The target is the thioredoxin domain of DsbE, a thiol:disulfide interchange protein from Xylella fastidiosa. The binding site is made mostly of loops, with a little helix and strand, and mixes hydrophobic side chains with charged ones.

Target sequence: ALLGKPAPNFSLPLLHDPSLQISNTDLAGAPYLLHVWGSWCAACATEQPVLTHFALSKRVRVIGYNWKDRREDALQWLEQLGNPYLAVVSDPEGKTAMDWGVTAAPTTFLIDGRGIVRWHHKGALNQQIIEHKLLPILA

The binder is a nanobody, with this starting sequence: QVQLQESGGGLVQPGGSLRLSCAASGTNVRRSLMGWYRQAPGKERELVASINSFGLIWYAESVEGRFTISRDNVKNTLYLQMNSLKPEDTAMYYCRDVDRSSWGQGTQVTVSS

Computed backbone of the complex, before any changes:
Amino acid sequence: ALLGKPAPNFSLPLLHDPSLQISNTDLAGAPYLLHVWGSWCAACATEQPVLTHFALSKRVRVIGYNWKDRREDALQWLEQLGNPYLAVVSDPEGKTAMDWGVTAAPTTFLIDGRGIVRWHHKGALNQQIIEHKLLPILA
Amino acid sequence: QVQLQESGGGLVQPGGSLRLSCAASGTNVRRSLMGWYRQAPGKERELVASINSFGLIWYAESVEGRFTISRDNVKNTLYLQMNSLKPEDTAMYYCRDVDRSSWGQGTQVTVSS
């Protein structure tokens, strides 16, 4: 439903420093993935090695969107599993995610440098999805 | 209040190098998501490099392998080392503290023969 349209606005606190916020307009100027996850999400944990290896390729900025989660749990999860994200925003009650139509984690959006949604994937990423669906859009 | 002051721009021939500096006050470059942006005449401002508080770095494909972002936490200064410059790198370059939505005034880089 959002494909080809401007991404919904958000302005959310940073997970690592809640006194600061990042908005979607702060992220303009280059493409990014917005990756919706939670420490409670088993599929997110299974996905983590694939996402981390892709983030290390630096083909695109990967922005974490911590959804319906407790901050302490999210921080511990990142410490234990690794942090592939350039920045992580926090939406602990999930209100902003409703504008994005998010109903489950993991969910990934690709947003271009002008803020347009170019790709949406519900469910865990794997190497085949990255290689055959995501990378062609980035090329 | 955050203040960002860029310097180091200038005129350079293709293939040359420049090092841009961004002196910061009112913020800590080590603790912020910092970025270098550029805007050529008639074009939208684009992100060319970023570095977060953990040292994770990202580069635009157009500059990968040629530009290096770094910071000096003691001097509270962000750098952009630009090597193998091309005419298409000509632009006004801006430093930004993304966490605080703050911009510098910019420094001009011109690459021409």
């Amino acid at each position: 439903a959002l494909l080809g349209k401007p991404a919904p606005n958000f302005s959310l606190p940073l997970l690592h420093d809640p006194s600061l916020q990042i908005s979607n307009t702060d992220l303009a100027g280059a493409p990014y993935l917005l990756h919706v996850w939670g420490s409670w999400c088993a599929a997110c944990a299974t996905e983590q090695p694939v996402l981390t290896h892709f983030a290390l390729s630096k083909r695109v900025r990967v922005i974490g969107y911590n959804w319906k989660d407790r901050r302490e749990d999210a921080l511990q999860w990142l410490e234990q599993l690794g942090n592939p994200y350039l920045a992580v925003v926090s939406d602990p009650e999930g209100k902003t995610a409703m504008d994005w139509g998010v109903t489950a984690a993991p969910t990934t959006f690709l947003i271009d440098g002008r803020g347009i949604v170019r790709w949406h994937h519900k469910g865990a990423l794997n190497q085949q999805i990255i290689e055959h669906k995501l990378l062609p859009i980035l090329a | 209040q955050v203040q960002l002051q860029e310097s180091g721009g200038g005129l350079v021939q293709p293939g040359g190098s420049l090092r841009l500096s961004c002196a910061a006050s009112g913020t800590n470059v080590r603790r912020s998501l910092m970025g270098w942006y550029r805007q050529a005449p008639g074009k939208e401002r684009e992100l060319v490099a970023s570095i977060n508080s953990f040292g994770l770095i990202w580069y635009a494909e157009s500059v990968e392998g040629r530009f290096t972002i770094s910071r000096d936490n003691v001097k509270n200064t962000l750098y952009l080392q630009m090597n193998s410059l091309k005419p298409e790198d000509t632009a006004m370059y801006y430093c930004r503290d993304v966490d605080r939505s703050s911009w510098g005034q910019g420094t001009q880089v011109t690459v021409s023969s």

Numbering is sequential along each chain and follows no antibody scheme. All structures and outcomes here are computed, and none has been checked by experiment.

In the starting model, the binder's CDR3 meets the target's Asp26 through Arg96 and Ser101, and lies against target Leu14 and Leu20. Binder Leu33, Asn52 and Leu56 gather around target Leu86, Phe54 rests on target His16, and Trp58 covers target Ala30, Val60 and Arg61. In the framework, Leu47 makes a backbone hydrogen bond with target Gly29, and Glu44 forms a salt bridge with target Arg114.

Each variant is built on the incumbent, the best design so far, and compared with it. Changes are always in the binder.

The first variant changes Ser101 to Tyr in CDR3, and the modelled interaction gets much weaker. Serine hydrogen bonds to the target's Asp26, whereas the tyrosine variant cannot be placed on the target with confidence. Tyrosine also has a hydroxyl, but carries it beyond a large ring, probably too far out to make the same bond.

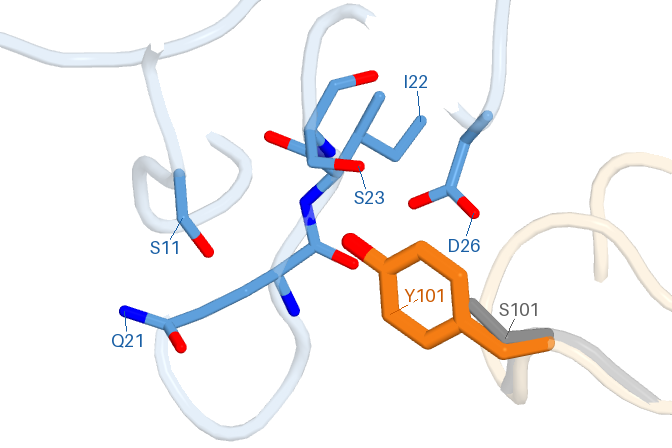
Ser101 to Tyr, laid onto the earlier pose near target Gln21, Ile22, Ser23 and Asp26, with the old side chain gray, the new one orange and target residues blue. Dashes in these pictures mark polar contacts in a single prediction; only those that persist from model to model count as bonds in the text.

Changing Val98 to Asn, also in CDR3, gives a far poorer predicted binder. Valine only grazes target Ile22 and Asp26, yet no reliable pose emerges with asparagine. Such light contact does not explain the loss, though a branched, nonpolar side chain may help hold the loop in shape.

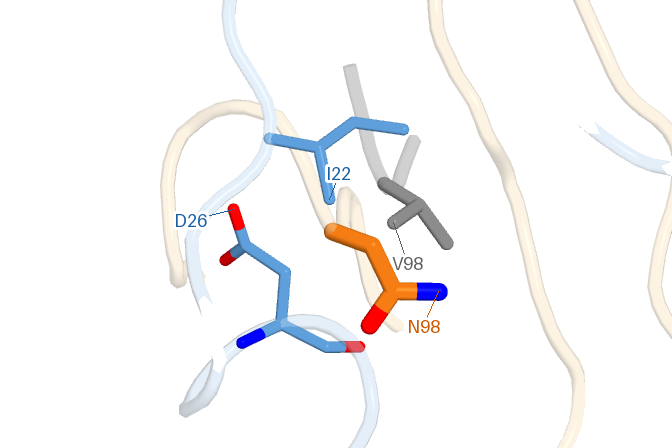
Val98 to Asn, with target Ile22 and Asp26.

The next variant combines Ile57 to Gly and Tyr59 to Phe in CDR2 with Ser101 to Val. The modelled interaction weakens sharply. Ile57 brushes target Lys58 and Tyr59 has no lasting contact, while Ser101 supplies a hydrogen bond to target Asp26 that valine cannot make. Glycine could also loosen the backbone, but the pose is uncertain and the causes cannot be separated.

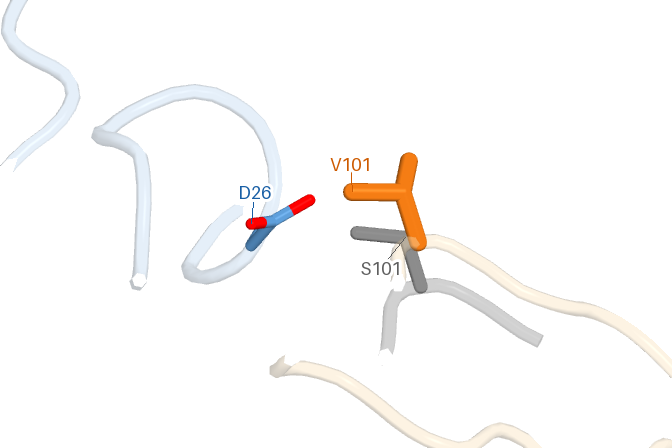
Ser101 to Val, with target Asp26.

With Asn28 to Thr in CDR1, the modelled interaction stays about the same. Neither side chain has a steady contact with the target, which fits a neutral exchange of small polar residues. The incumbent keeps Asn28.

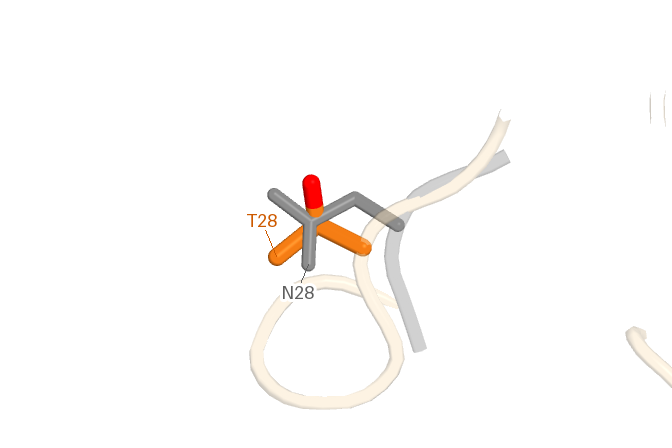
Asn28 to Thr, with no target residue close enough to draw.

Val29 to Ile, next door, is likewise neither a better nor a poorer predicted binder. The extra carbon lies away from the interface, and the change is not adopted.

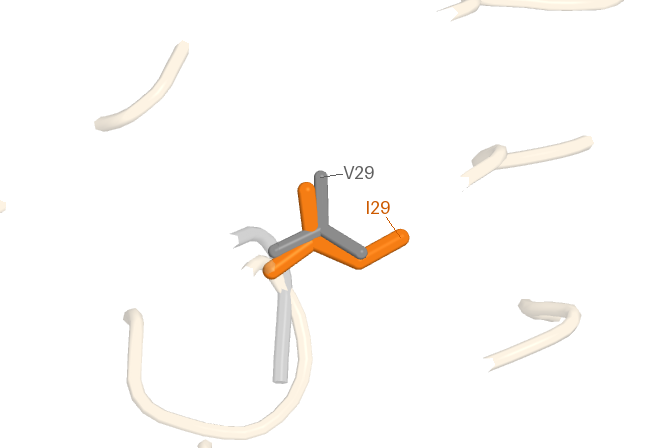
Val29 to Ile, with no target residue near enough to appear.

Replacing Phe54 with Ile in CDR2 makes the modelled interaction much weaker. The phenyl ring lies against the target's His16, and with isoleucine the binder has no dependable placement. A flat aromatic face probably suits the histidine ring in a way that an aliphatic side chain does not.

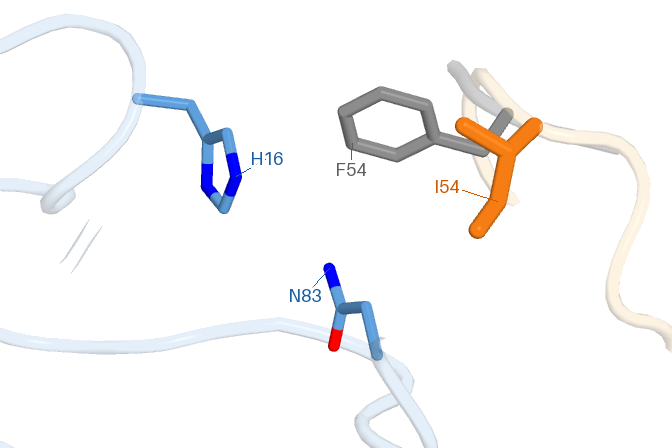
Phe54 to Ile, with target His16 and Asn83.

Asn52 to Tyr, Phe54 to Leu and Leu56 to Phe, all in CDR2, together yield a far poorer predicted binder. In the incumbent, Asn52 hydrogen bonds to the backbone of target Leu86, Leu56 packs against that leucine, and Phe54 meets target His16. The variant, whose pose is unresolved, removes the ring beside the histidine and adds rings that may crowd the leucine. No single change can be blamed from this result.

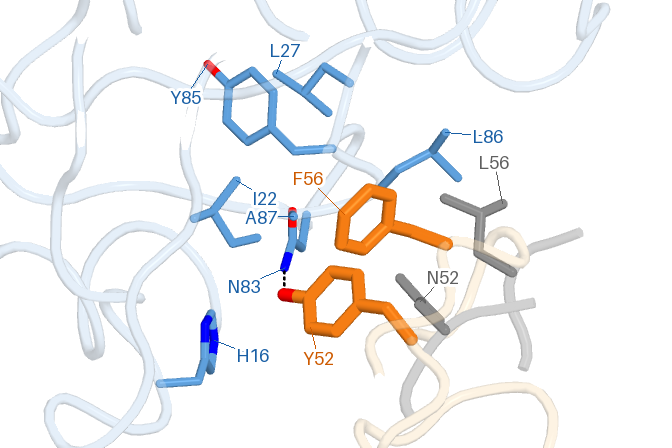
Asn52 to Tyr and Leu56 to Phe, with target residues including His16, Tyr85, Leu86 and Ala87.

Asn52 to Tyr alone also weakens the modelled interaction greatly. The binder takes a different pose, in which tyrosine touches target Asp26, Leu27 and Leu86 and hydrogen bonds to target Arg61. The bond to the Leu86 backbone is gone, and the new contacts apparently do not make up for the original fit. A compact amide seems better suited to approaching the main chain here.

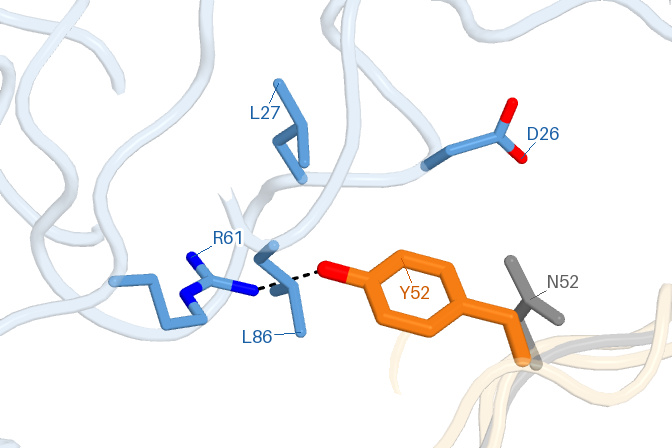
Asn52 to Tyr, with the old binder laid onto the new pose beside target Asp26, Leu27, Arg61 and Leu86.

When Arg100 becomes His in CDR3, the result is a much poorer predicted binder. Both side chains lie against target Leu20, but elsewhere binder Glu44 loses its packing against target Arg114. Arginine's long, flexible chain may fit the leucine better than a short ring does, although the contacts only partly account for so large a drop.

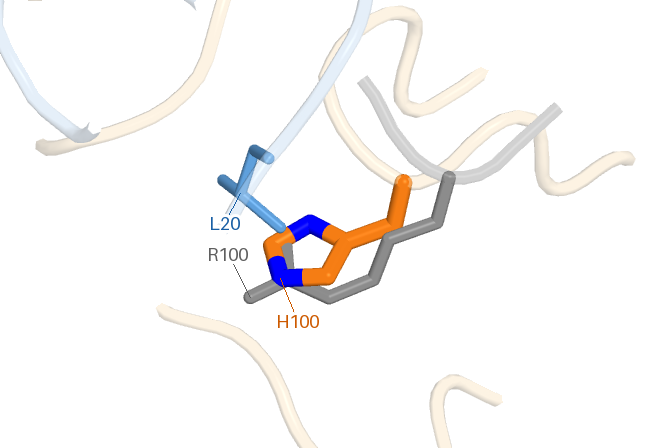
Arg100 to His, with target Leu20.

A variant with Ser50 to Gly, Asn52 to Met and Trp58 to Met in CDR2 has a far weaker modelled interaction. The pose shifts, and position 50 loses its faint touch on target Leu86. Met52 sits on target Leu14 and Ile22 instead of bonding to the Leu86 backbone, and Met58 lies on target Leu20, away from the tryptophan's patch at Ala30, Val60 and Arg61. The methionines find hydrophobic partners, but the combination seems to remove what holds the original orientation.

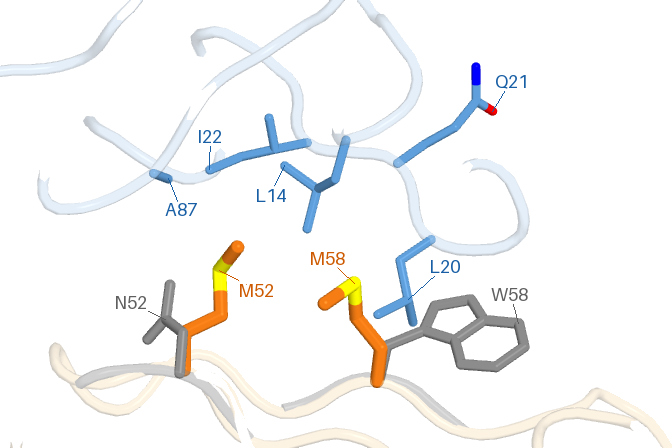
Trp58 to Met and Asn52 to Met, with the old binder laid onto the new pose near target Leu14, Leu20 and Ile22.

The modelled interaction falls steeply with Asp99 to His in CDR3. Aspartate sits against target Leu14 and Leu20, and the histidine variant finds no convincing pose. Leucines offer nothing to a negative charge, so the likelier problem is the bulk of the ring.

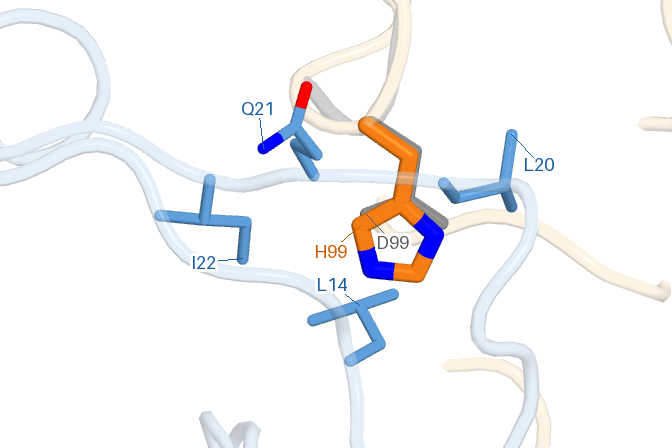
Asp99 to His, with target Leu14, Leu20, Gln21 and Ile22.

Asn52 to Glu, Leu56 to Ile and Ile57 to Leu make a much poorer predicted binder. The incumbent's Asn52 and Leu56 both engage target Leu86 and its Ile57 skims target Lys58, but the variant's placement is uncertain. Glutamate cannot donate a hydrogen bond to a backbone carbonyl and would bring charge beside a leucine. That is a plausible cause, though the accompanying changes may contribute.

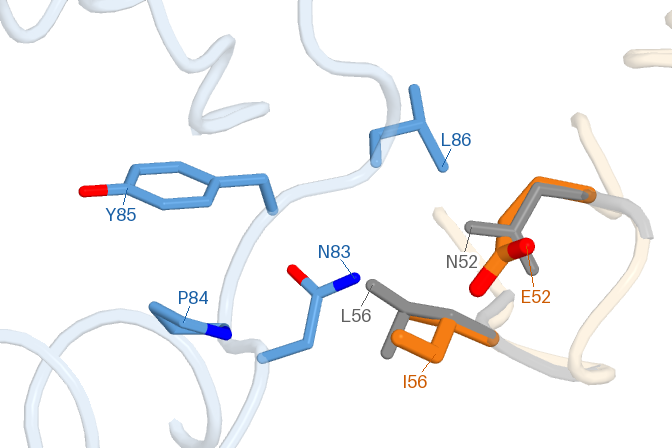
Asn52 to Glu and Leu56 to Ile, laid onto the earlier pose beside target Asn83, Pro84, Tyr85 and Leu86.

Shrinking Trp58 to Val leaves the modelled interaction far weaker. The indole spans target Ala30, Val60 and Arg61, and without it no trustworthy pose is found. Valine is hydrophobic too, but presumably much too small to cover this surface.

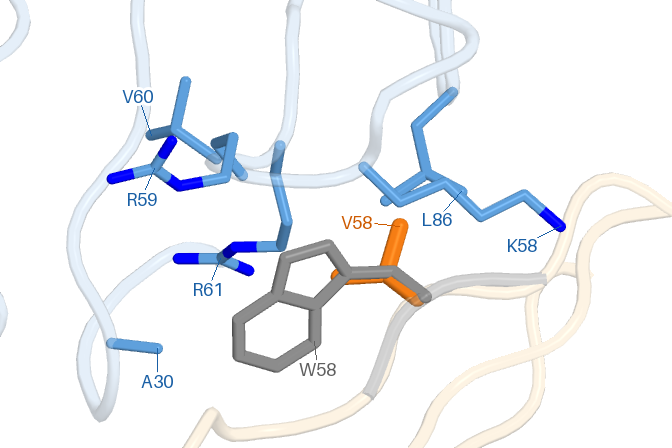
Trp58 to Val, laid onto the earlier pose near target Ala30, Lys58, Val60, Arg61 and Leu86.

Changing Leu33 to Tyr in CDR1 gives a better predicted binder. Tyrosine packs against target Leu86 as leucine did, and binder Trp58 now reaches target Lys58 as well. The broader ring may fill the space beside Leu86 more fully and settle the neighbouring CDR2. This variant becomes the incumbent.

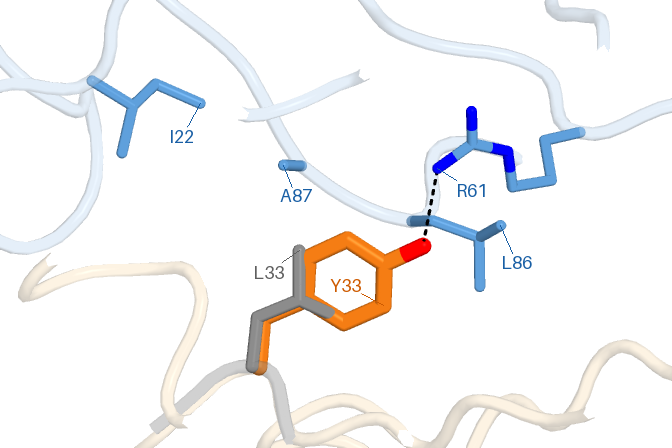
Leu33 to Tyr, with target Ile22, Arg61, Leu86 and Ala87.

On that background, Trp58 to Phe, Arg96 to Ser and Arg100 to Gly make the modelled interaction much weaker. Phenylalanine offers less surface to the patch around target Arg61, serine cannot reproduce Arg96's salt bridge with target Asp26, and glycine has no side chain to lay on target Leu20. No firm pose results, and any of these losses could be responsible.

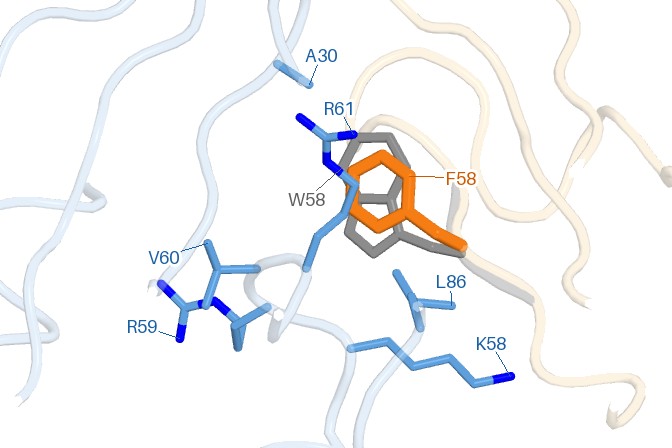
Trp58 to Phe, laid onto the earlier pose near target Ala30, Lys58, Val60, Arg61 and Leu86.

With Val98 to Ile, the modelled interaction gets stronger. In the incumbent, valine packs against target Asp26, while isoleucine only lightly touches Asp26 and Ile22, so the contacts do not explain the gain. Taken with the asparagine result, it suggests that a branched hydrophobic residue supports the shape of CDR3. Ile98 joins Tyr33 in the incumbent.

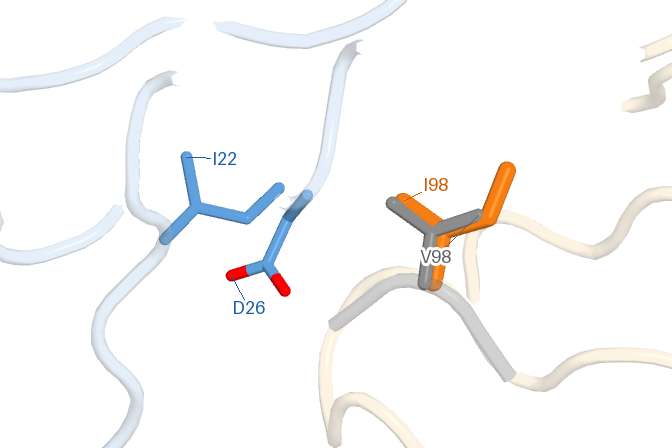
Val98 to Ile, with target Ile22 and Asp26.

Combining Val29 to Ile, Ile57 to Lys and Asp99 to Ser produces a better predicted binder. Position 29 still has no steady contact. Lys57 makes a backbone hydrogen bond to target Lys58, which isoleucine only brushed. Ser99 trades aspartate's contact with target Leu14 for one with Leu20, and its backbone hydrogen bonds to that of target Gln21. Elsewhere, binder Arg31 gains a salt bridge with target Asp17, and Trp58 extends to target Leu86.

A small, uncharged residue at 99 may let CDR3 lie closer to the target. Val29 to Ile was neutral alone in the starting design, which points toward the other changes, but neither is tested separately. The whole set is carried forward.

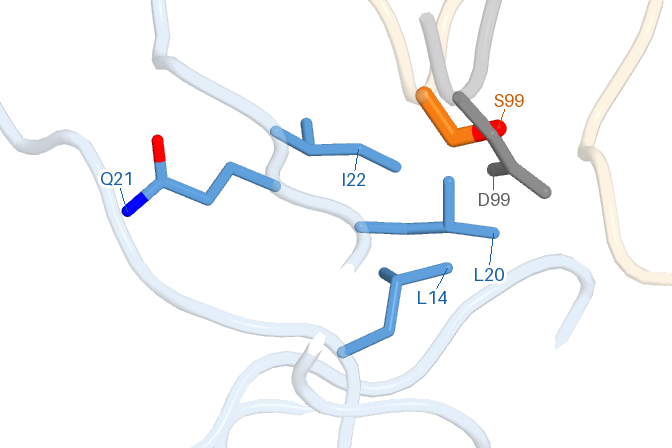
Asp99 to Ser, with target Leu14, Leu20, Gln21 and Ile22.

This variant is the best overall. It carries Ile29, Tyr33, Lys57, Ile98 and Ser99, has a confidently modelled interface, and is a far better predicted binder than the starting design.

Final sequence: QVQLQESGGGLVQPGGSLRLSCAASGTNIRRSYMGWYRQAPGKERELVASINSFGLKWYAESVEGRFTISRDNVKNTLYLQMNSLKPEDTAMYYCRDISRSSWGQGTQVTVSS

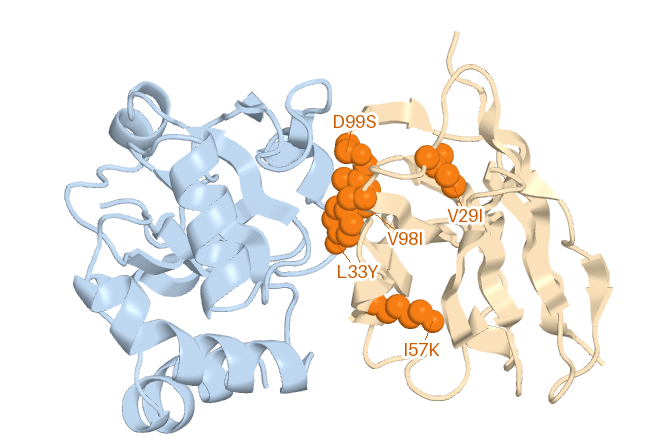
The final complex, with the target pale blue, the binder pale orange and side chains that differ from the start as orange spheres.

Against this target, the predictions favor a binder that surrounds Leu86 with tyrosine at binder position 33, leucine at 56 and a compact asparagine at 52 that bonds to the target backbone. They favor aromatic surface on either side, with Phe54 on target His16 and Trp58 across target Ala30, Lys58 and Arg61. At target Asp26, the preferred partners are Arg96 and the short hydroxyl of Ser101, with a branched hydrophobic residue at 98 and Arg100 lying on target Leu20.

Ser99 and Lys57 are favored as part of a combination, and their hydrogen bonds run through the backbone. The best model also keeps binder Leu47 against target Gly29, and pairs binder Glu44 with target Arg114 and binder Arg31 with target Asp17, though no variant changes these positions. Conservative swaps at 28 and 29 make little difference on their own. The predictions argue against rings at 52, 99, 100 and 101, a polar amide at 98, and aliphatic replacements for the aromatic residues at 54 and 58.